Researcher: The target is a tRNA nuclease CdiA C-terminal domain-containing protein from Bacillota.

Target sequence: MLKTDPDTAFFWSGRTNGIGGADRAAEIAKTKGGVTLESTIFDKNIKMPEWDFNNPDSIKAWEDASAEYAKQVSGEIRAVVGKELREGNIWENVELPRLKQNPNVSKITIIDQETGIEKIIFER

Starting binder: DEELAREAVEFFKKNFRGAYQKFLEASGMSESELDRAMLSAAKASKGDPLEAIMEFIADRFKALGADDGYRQLMKESYEYARDMQ

Modeller: All structures and effects on binding here are model predictions, with nothing measured in an assay.

Researcher: What does K75→D do in the binder's helix 5?

Modeller: Predicted binding is about the same. The salt bridge to target D23 goes, and aspartate finds no lasting partner. New contacts from binder A58 and Y70 may offset this and other losses. The starting design remains the running best.

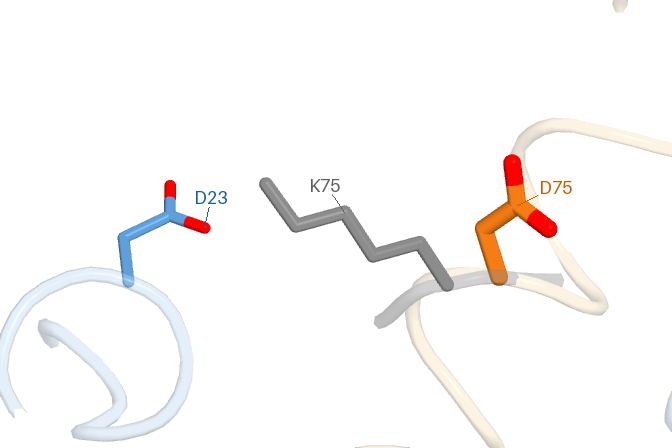
K75→D near target D23, with the old side chain gray, the new one orange and target residues blue. Each close-up shows one of several predicted models, with close polar atoms joined by dashes; a bond that most other predictions lack is treated as absent in the text.

Researcher: And M74→Q, next door?

Modeller: It is predicted to strengthen binding. Methionine only rests against target F53. Glutamine lies along the target's W51, D52 and F53 loop, hydrogen bonding to each, partly through backbone atoms. Its amide probably satisfies polar groups that methionine cannot. This becomes the running best.

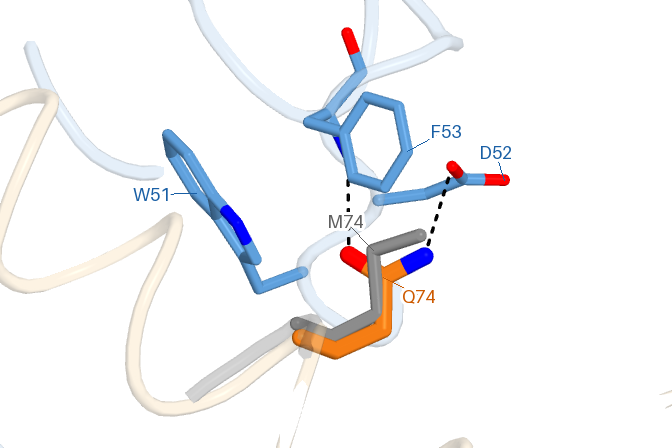
M74→Q beside target W51, D52 and F53.

Researcher: How does Y78→P fare, also in helix 5?

Modeller: It is far less likely to bind, by the model. Tyrosine nestles among target W12, W51 and W62 and hydrogen bonds to target E38. With proline, no reliable bound arrangement emerges. Losing the aromatic ring is a likely cause, and proline may also distort the helix.

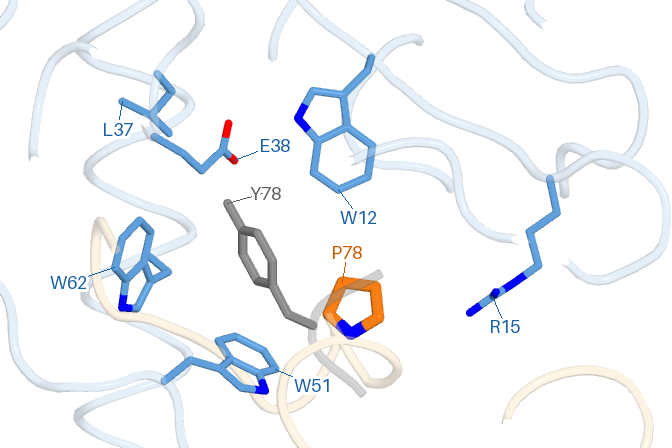
Y78→P laid onto the earlier design's pose, with target W12, E38, W51 and W62.

Researcher: What about Q85→M at the binder's C-terminus?

Modeller: That design is inferior by the score. A backbone hydrogen bond to target R86 gives way to packing against target I90. The hydrophobic side chain may draw the tail away from a more useful position, so Q85 stays.

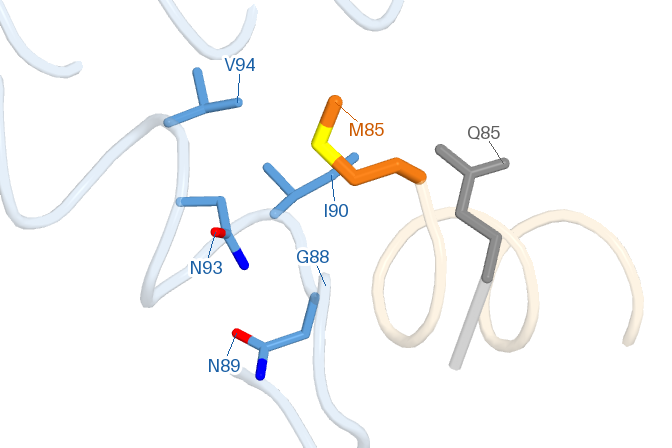
Q85→M near target G88, N89 and I90, with the old binder laid onto the new pose.

Researcher: What happens with Y78→T?

Modeller: It is computed to be highly unfavorable, and the binder again cannot be placed with confidence. Threonine has a hydroxyl, but is probably too short to fill the space among the target's tryptophans or reach target E38.

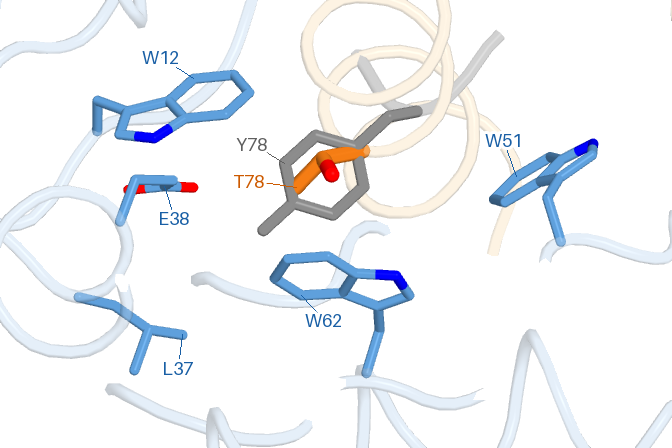
Y78→T with target W12, E38, W51 and W62.

Researcher: Take E55→N in helix 4 together with A81→H in helix 5.

Modeller: The design is predicted to bind much more tightly and becomes the running best. Binder E55 only grazes the target, whereas asparagine hydrogen bonds to target N54. Histidine keeps alanine's contact with target W51, extends to target I90 and E63, and hydrogen bonds to that glutamate. Both plausibly help, but their shares cannot be separated.

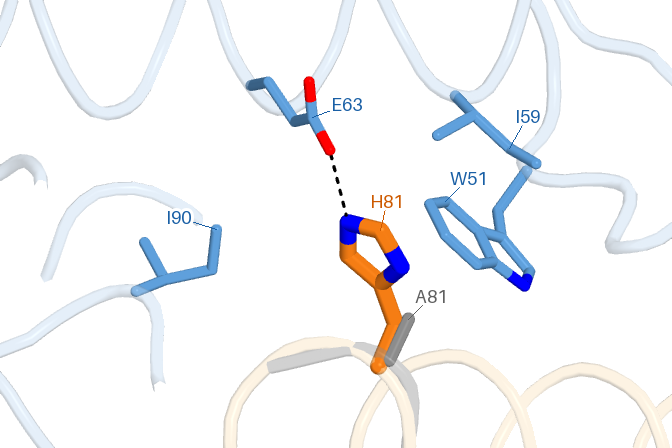
A81→H among target W51, I59, E63 and I90.

Researcher: What comes of Y78→H with E79→F?

Modeller: Together they are predicted to weaken binding greatly. Histidine still touches target W51 and W62 but loses target W12 and E38. Phenylalanine packs against target W12 and A22, yet cannot make glutamate's hydrogen bond to the A22 backbone. Either loss could matter, and neither edit is kept.

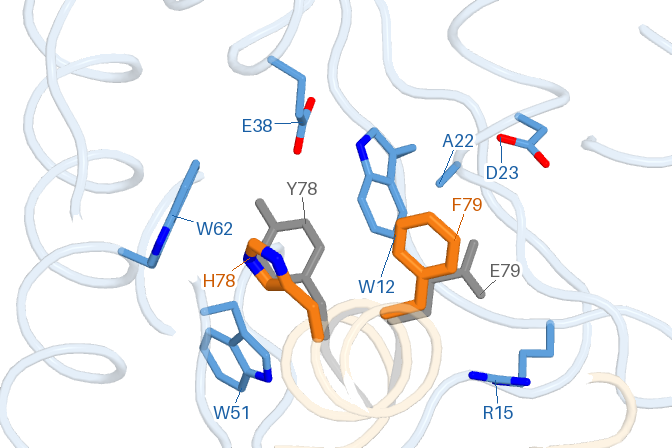
Y78→H and E79→F with target W12, A22, E38, W51 and W62.

Researcher: And L73→M with Q74→L, both in helix 5?

Modeller: The pair is far inferior by the score. Binder position 73 sits against target F53 either way. Leucine at 74 touches only target E50, giving up glutamine's hydrogen bonds along the loop. That seems the likelier cause, though the edits come together.

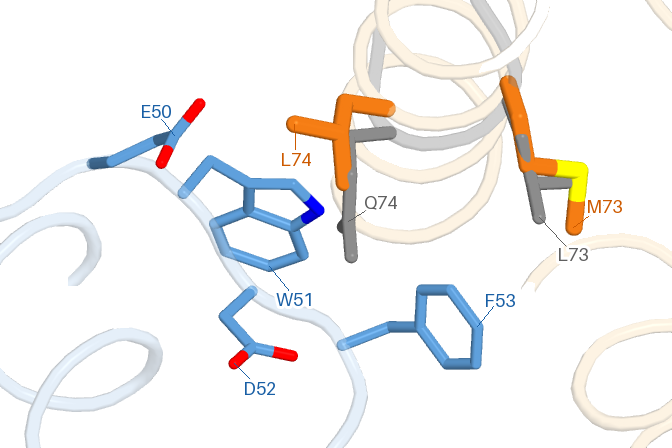
L73→M and Q74→L near target E50, W51, D52 and F53.

Researcher: How about K14→R in helix 1 with Y80→P in helix 5?

Modeller: By the model, this design is much less likely to bind. Arginine retains the salt bridge to target E84 but loses the packing on target G18. Binder Y80 hardly meets the target, so proline may act by disturbing the helix. Consistent with that, binder Q74 and K75 lose contacts, but neither edit is isolated.

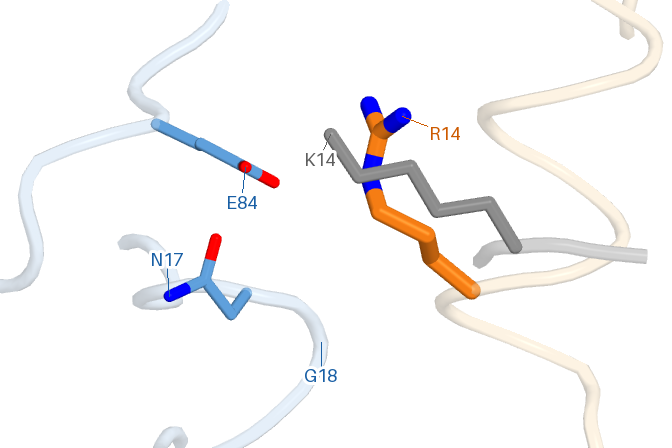
K14→R near target N17, G18 and E84.

Researcher: What does S77→I do in that same helix 5?

Modeller: It is computed to be strongly unfavorable. Isoleucine still meets target F53 but cannot make serine's hydrogen bond to target W51. Binder L73 and Q74 also lose contacts with this loop, suggesting that the branched side chain crowds it.

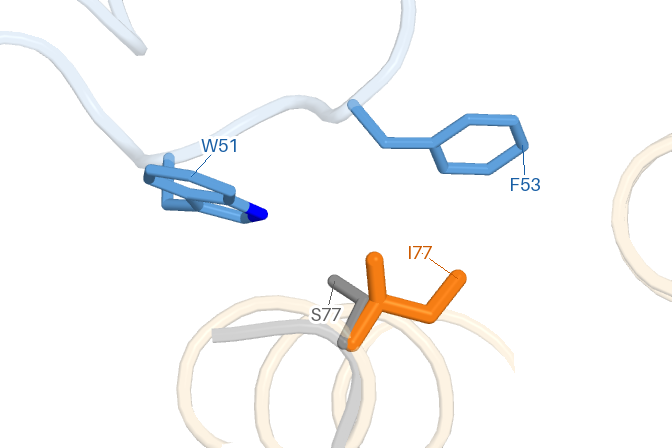
S77→I beside target W51 and F53.

Researcher: Consider N55→S in helix 4 with R82→Q in helix 5.

Modeller: The result is predicted to bind far more weakly. Serine loses the hydrogen bond to target N54. Glutamine preserves arginine's bonds to the backbone of target W12 and I90, but loses target S66, and the salt bridge to target E95 becomes a neutral hydrogen bond. Both edits may contribute.

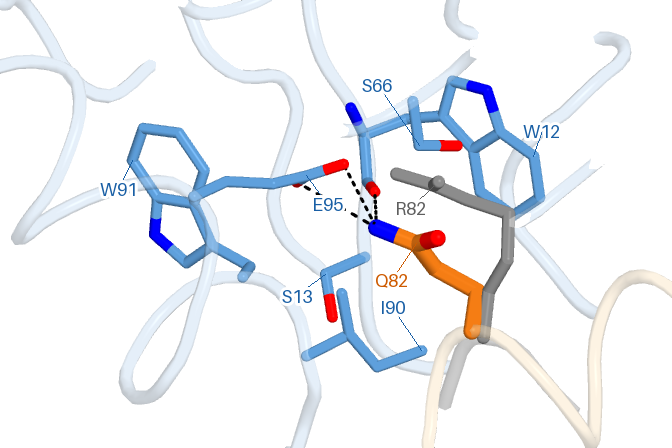
R82→Q with target W12, S13, S66, I90 and E95.

Researcher: What about Q74→V alone?

Modeller: It is predicted to weaken binding. Valine touches only target W51, and the hydrogen bonds along that loop vanish. Binder A58 and L73 also come off target F53, so glutamine may help seat its neighbors.

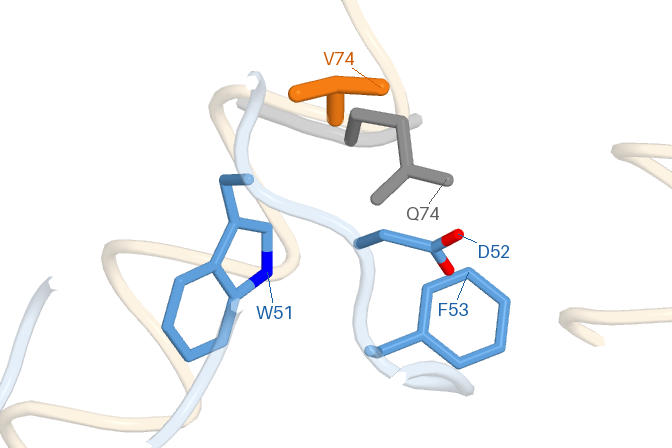
Q74→V beside target W51, D52 and F53.

Researcher: And E79→V?

Modeller: That is less likely to bind, by the model. Valine keeps contact with target W12 but loses target G20 and A22, including the hydrogen bond to the A22 backbone. Like phenylalanine, it lacks the hydrogen bond acceptor this spot appears to favor.

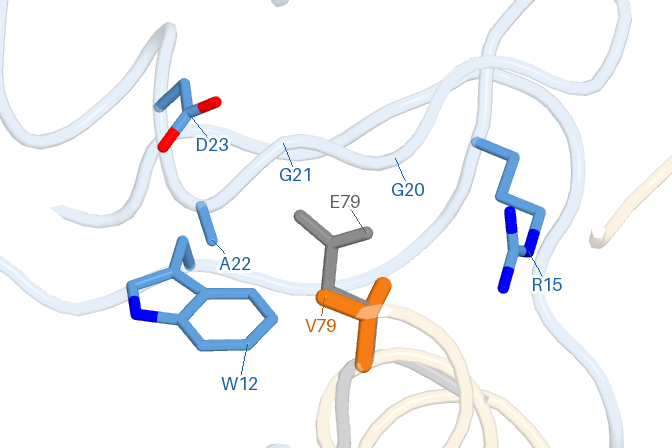
E79→V with target W12, R15, G20 and A22.

Researcher: How do N15→Y in helix 1 and Y80→Q in helix 5 fare?

Modeller: The design is about level by the score. Tyrosine extends asparagine's contact with target R15 to target G18, E84 and R86, adding hydrogen bonds, while binder position 80 stays peripheral. Binder K14 and A58 lose some packing, which may cancel the gain. The running best is unchanged.

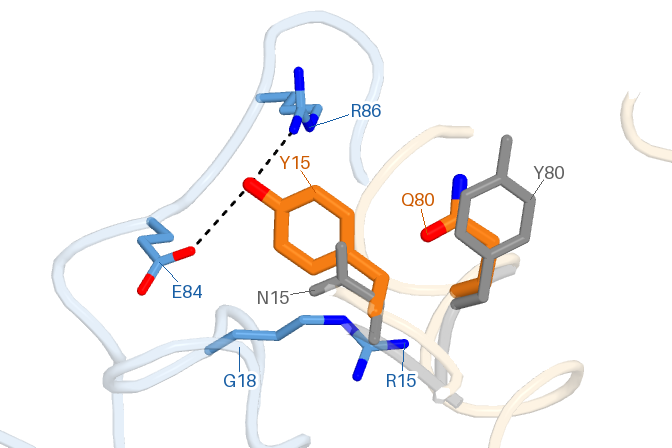
N15→Y and Y80→Q near target R15, G18, E84 and R86.

Researcher: What does F23→M do in helix 2?

Modeller: It is computed to be roughly neutral. Neither side chain has a persistent contact with the target, and one hydrophobic residue replaces another. The edit is not carried forward.

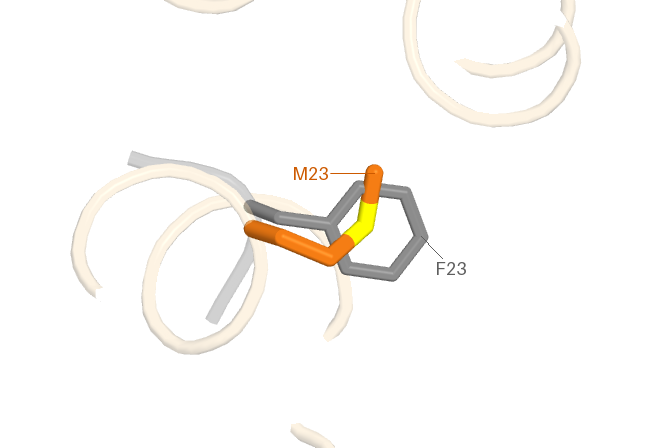
F23→M, with no target residue close enough to be drawn.

Researcher: What happens with Q74→A?

Modeller: The design is predicted to bind much more weakly. Alanine just brushes target W51, losing both glutamine's packing and its hydrogen bonds. With methionine, leucine and valine also lacking those bonds, the target loop appears to favor a polar group with reach.

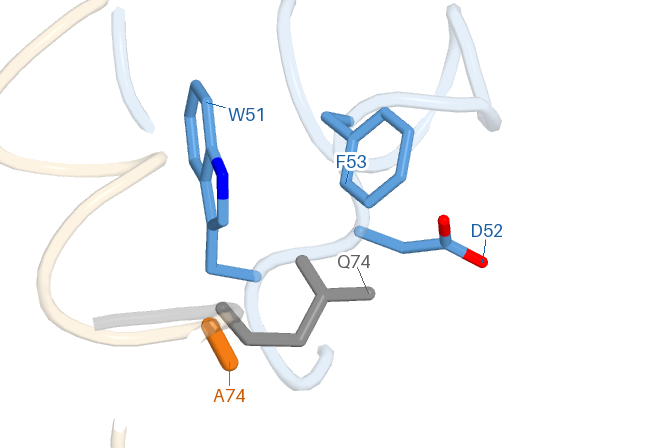
Q74→A beside target W51, D52 and F53.

Researcher: And R82→K?

Modeller: It is far inferior by the score. Lysine retains the salt bridge to target E95 and the bonds to target S66 and I90, but misses the target W12 backbone. Binder E79 also loses its bond to target A22. Charge alone seems insufficient, probably because arginine's broad guanidinium can engage more partners at once.

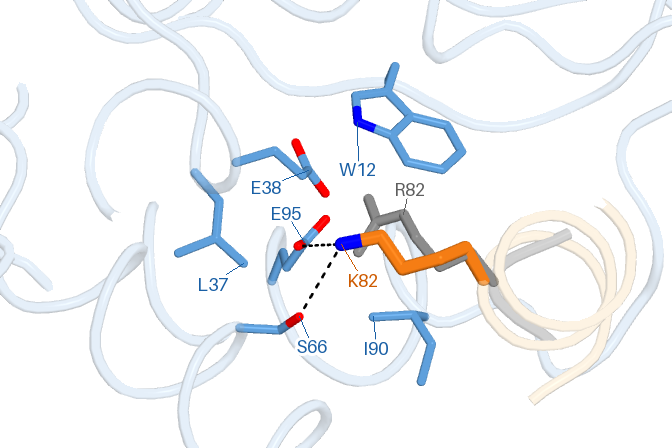
R82→K with target W12, S66, I90 and E95.

Researcher: What about R82→E?

Modeller: It is predicted to weaken binding sharply. Glutamate loses the hydrogen bonds to target W12 and S66 and puts a negative charge beside target E95, likely turning attraction into repulsion. Binder K14 also loses its salt bridge to target E84. Arginine stays.

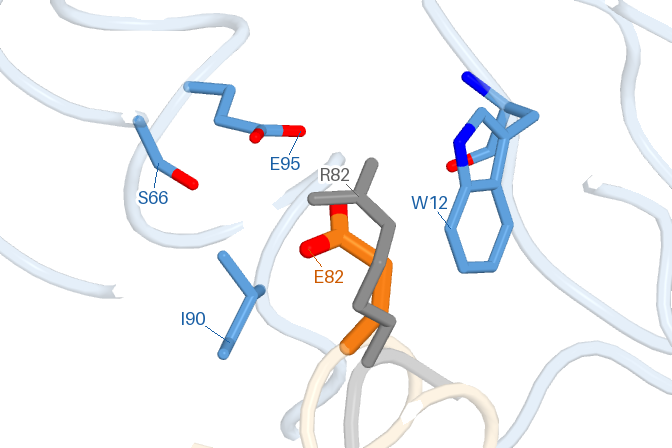
R82→E with target W12, S66, I90 and E95.

Researcher: How does K14→H fare in helix 1?

Modeller: It is computed to be favorable and becomes the running best. The salt bridge to target E84 becomes a hydrogen bond, while histidine adds packing on target N17 and a hydrogen bond to the target G18 backbone. A compact polar ring may fit this loop more closely than a flexible lysine. Binder D83 and M84 also gain packing on target R15.

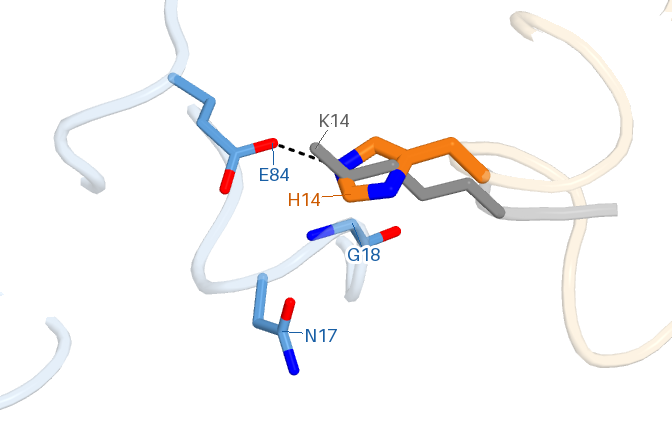
K14→H with target N17, G18 and E84.

Researcher: Which design is best overall?

Modeller: The one carrying K14→H, E55→N, M74→Q and A81→H. It is far superior to the start by the score, and its interface is predicted with confidence.

Final binder: DEELAREAVEFFKHNFRGAYQKFLEASGMSESELDRAMLSAAKASKGDPLEAIMNFIADRFKALGADDGYRQLQKESYEYHRDMQ

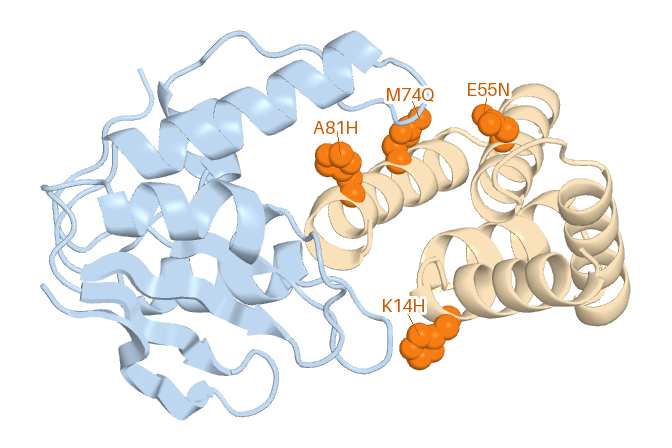
The whole final complex, with the target pale blue, the binder pale orange and the side chains that differ from the start as orange spheres.

Researcher: So what does this target want from a binder?

Modeller: The predictions favor an interface carried by the binder's helix 5, with side chains that both pack and hydrogen bond. Binder position 78 wants tyrosine, lying among target W12, W51 and W62 and bonding to target E38. Binder 82 wants arginine, linking target W12, S66 and E95. Along the target's W51 to F53 loop, glutamine is favored at binder 74 and a small polar serine at 77. Glutamate suits binder 79, where it reaches the target A22 backbone.

Around that core, the predictions favor histidine at binder 14, by target G18 and E84. They also favor asparagine at binder 55 and histidine at 81, facing target N54 and E63 respectively, though that support is for the pair.

They argue against nonpolar replacements at binder 74, 77, 79 and 85, smaller residues at 78, and proline within helix 5. At binder 82, avoid a negative charge, and do not assume lysine can stand in for arginine.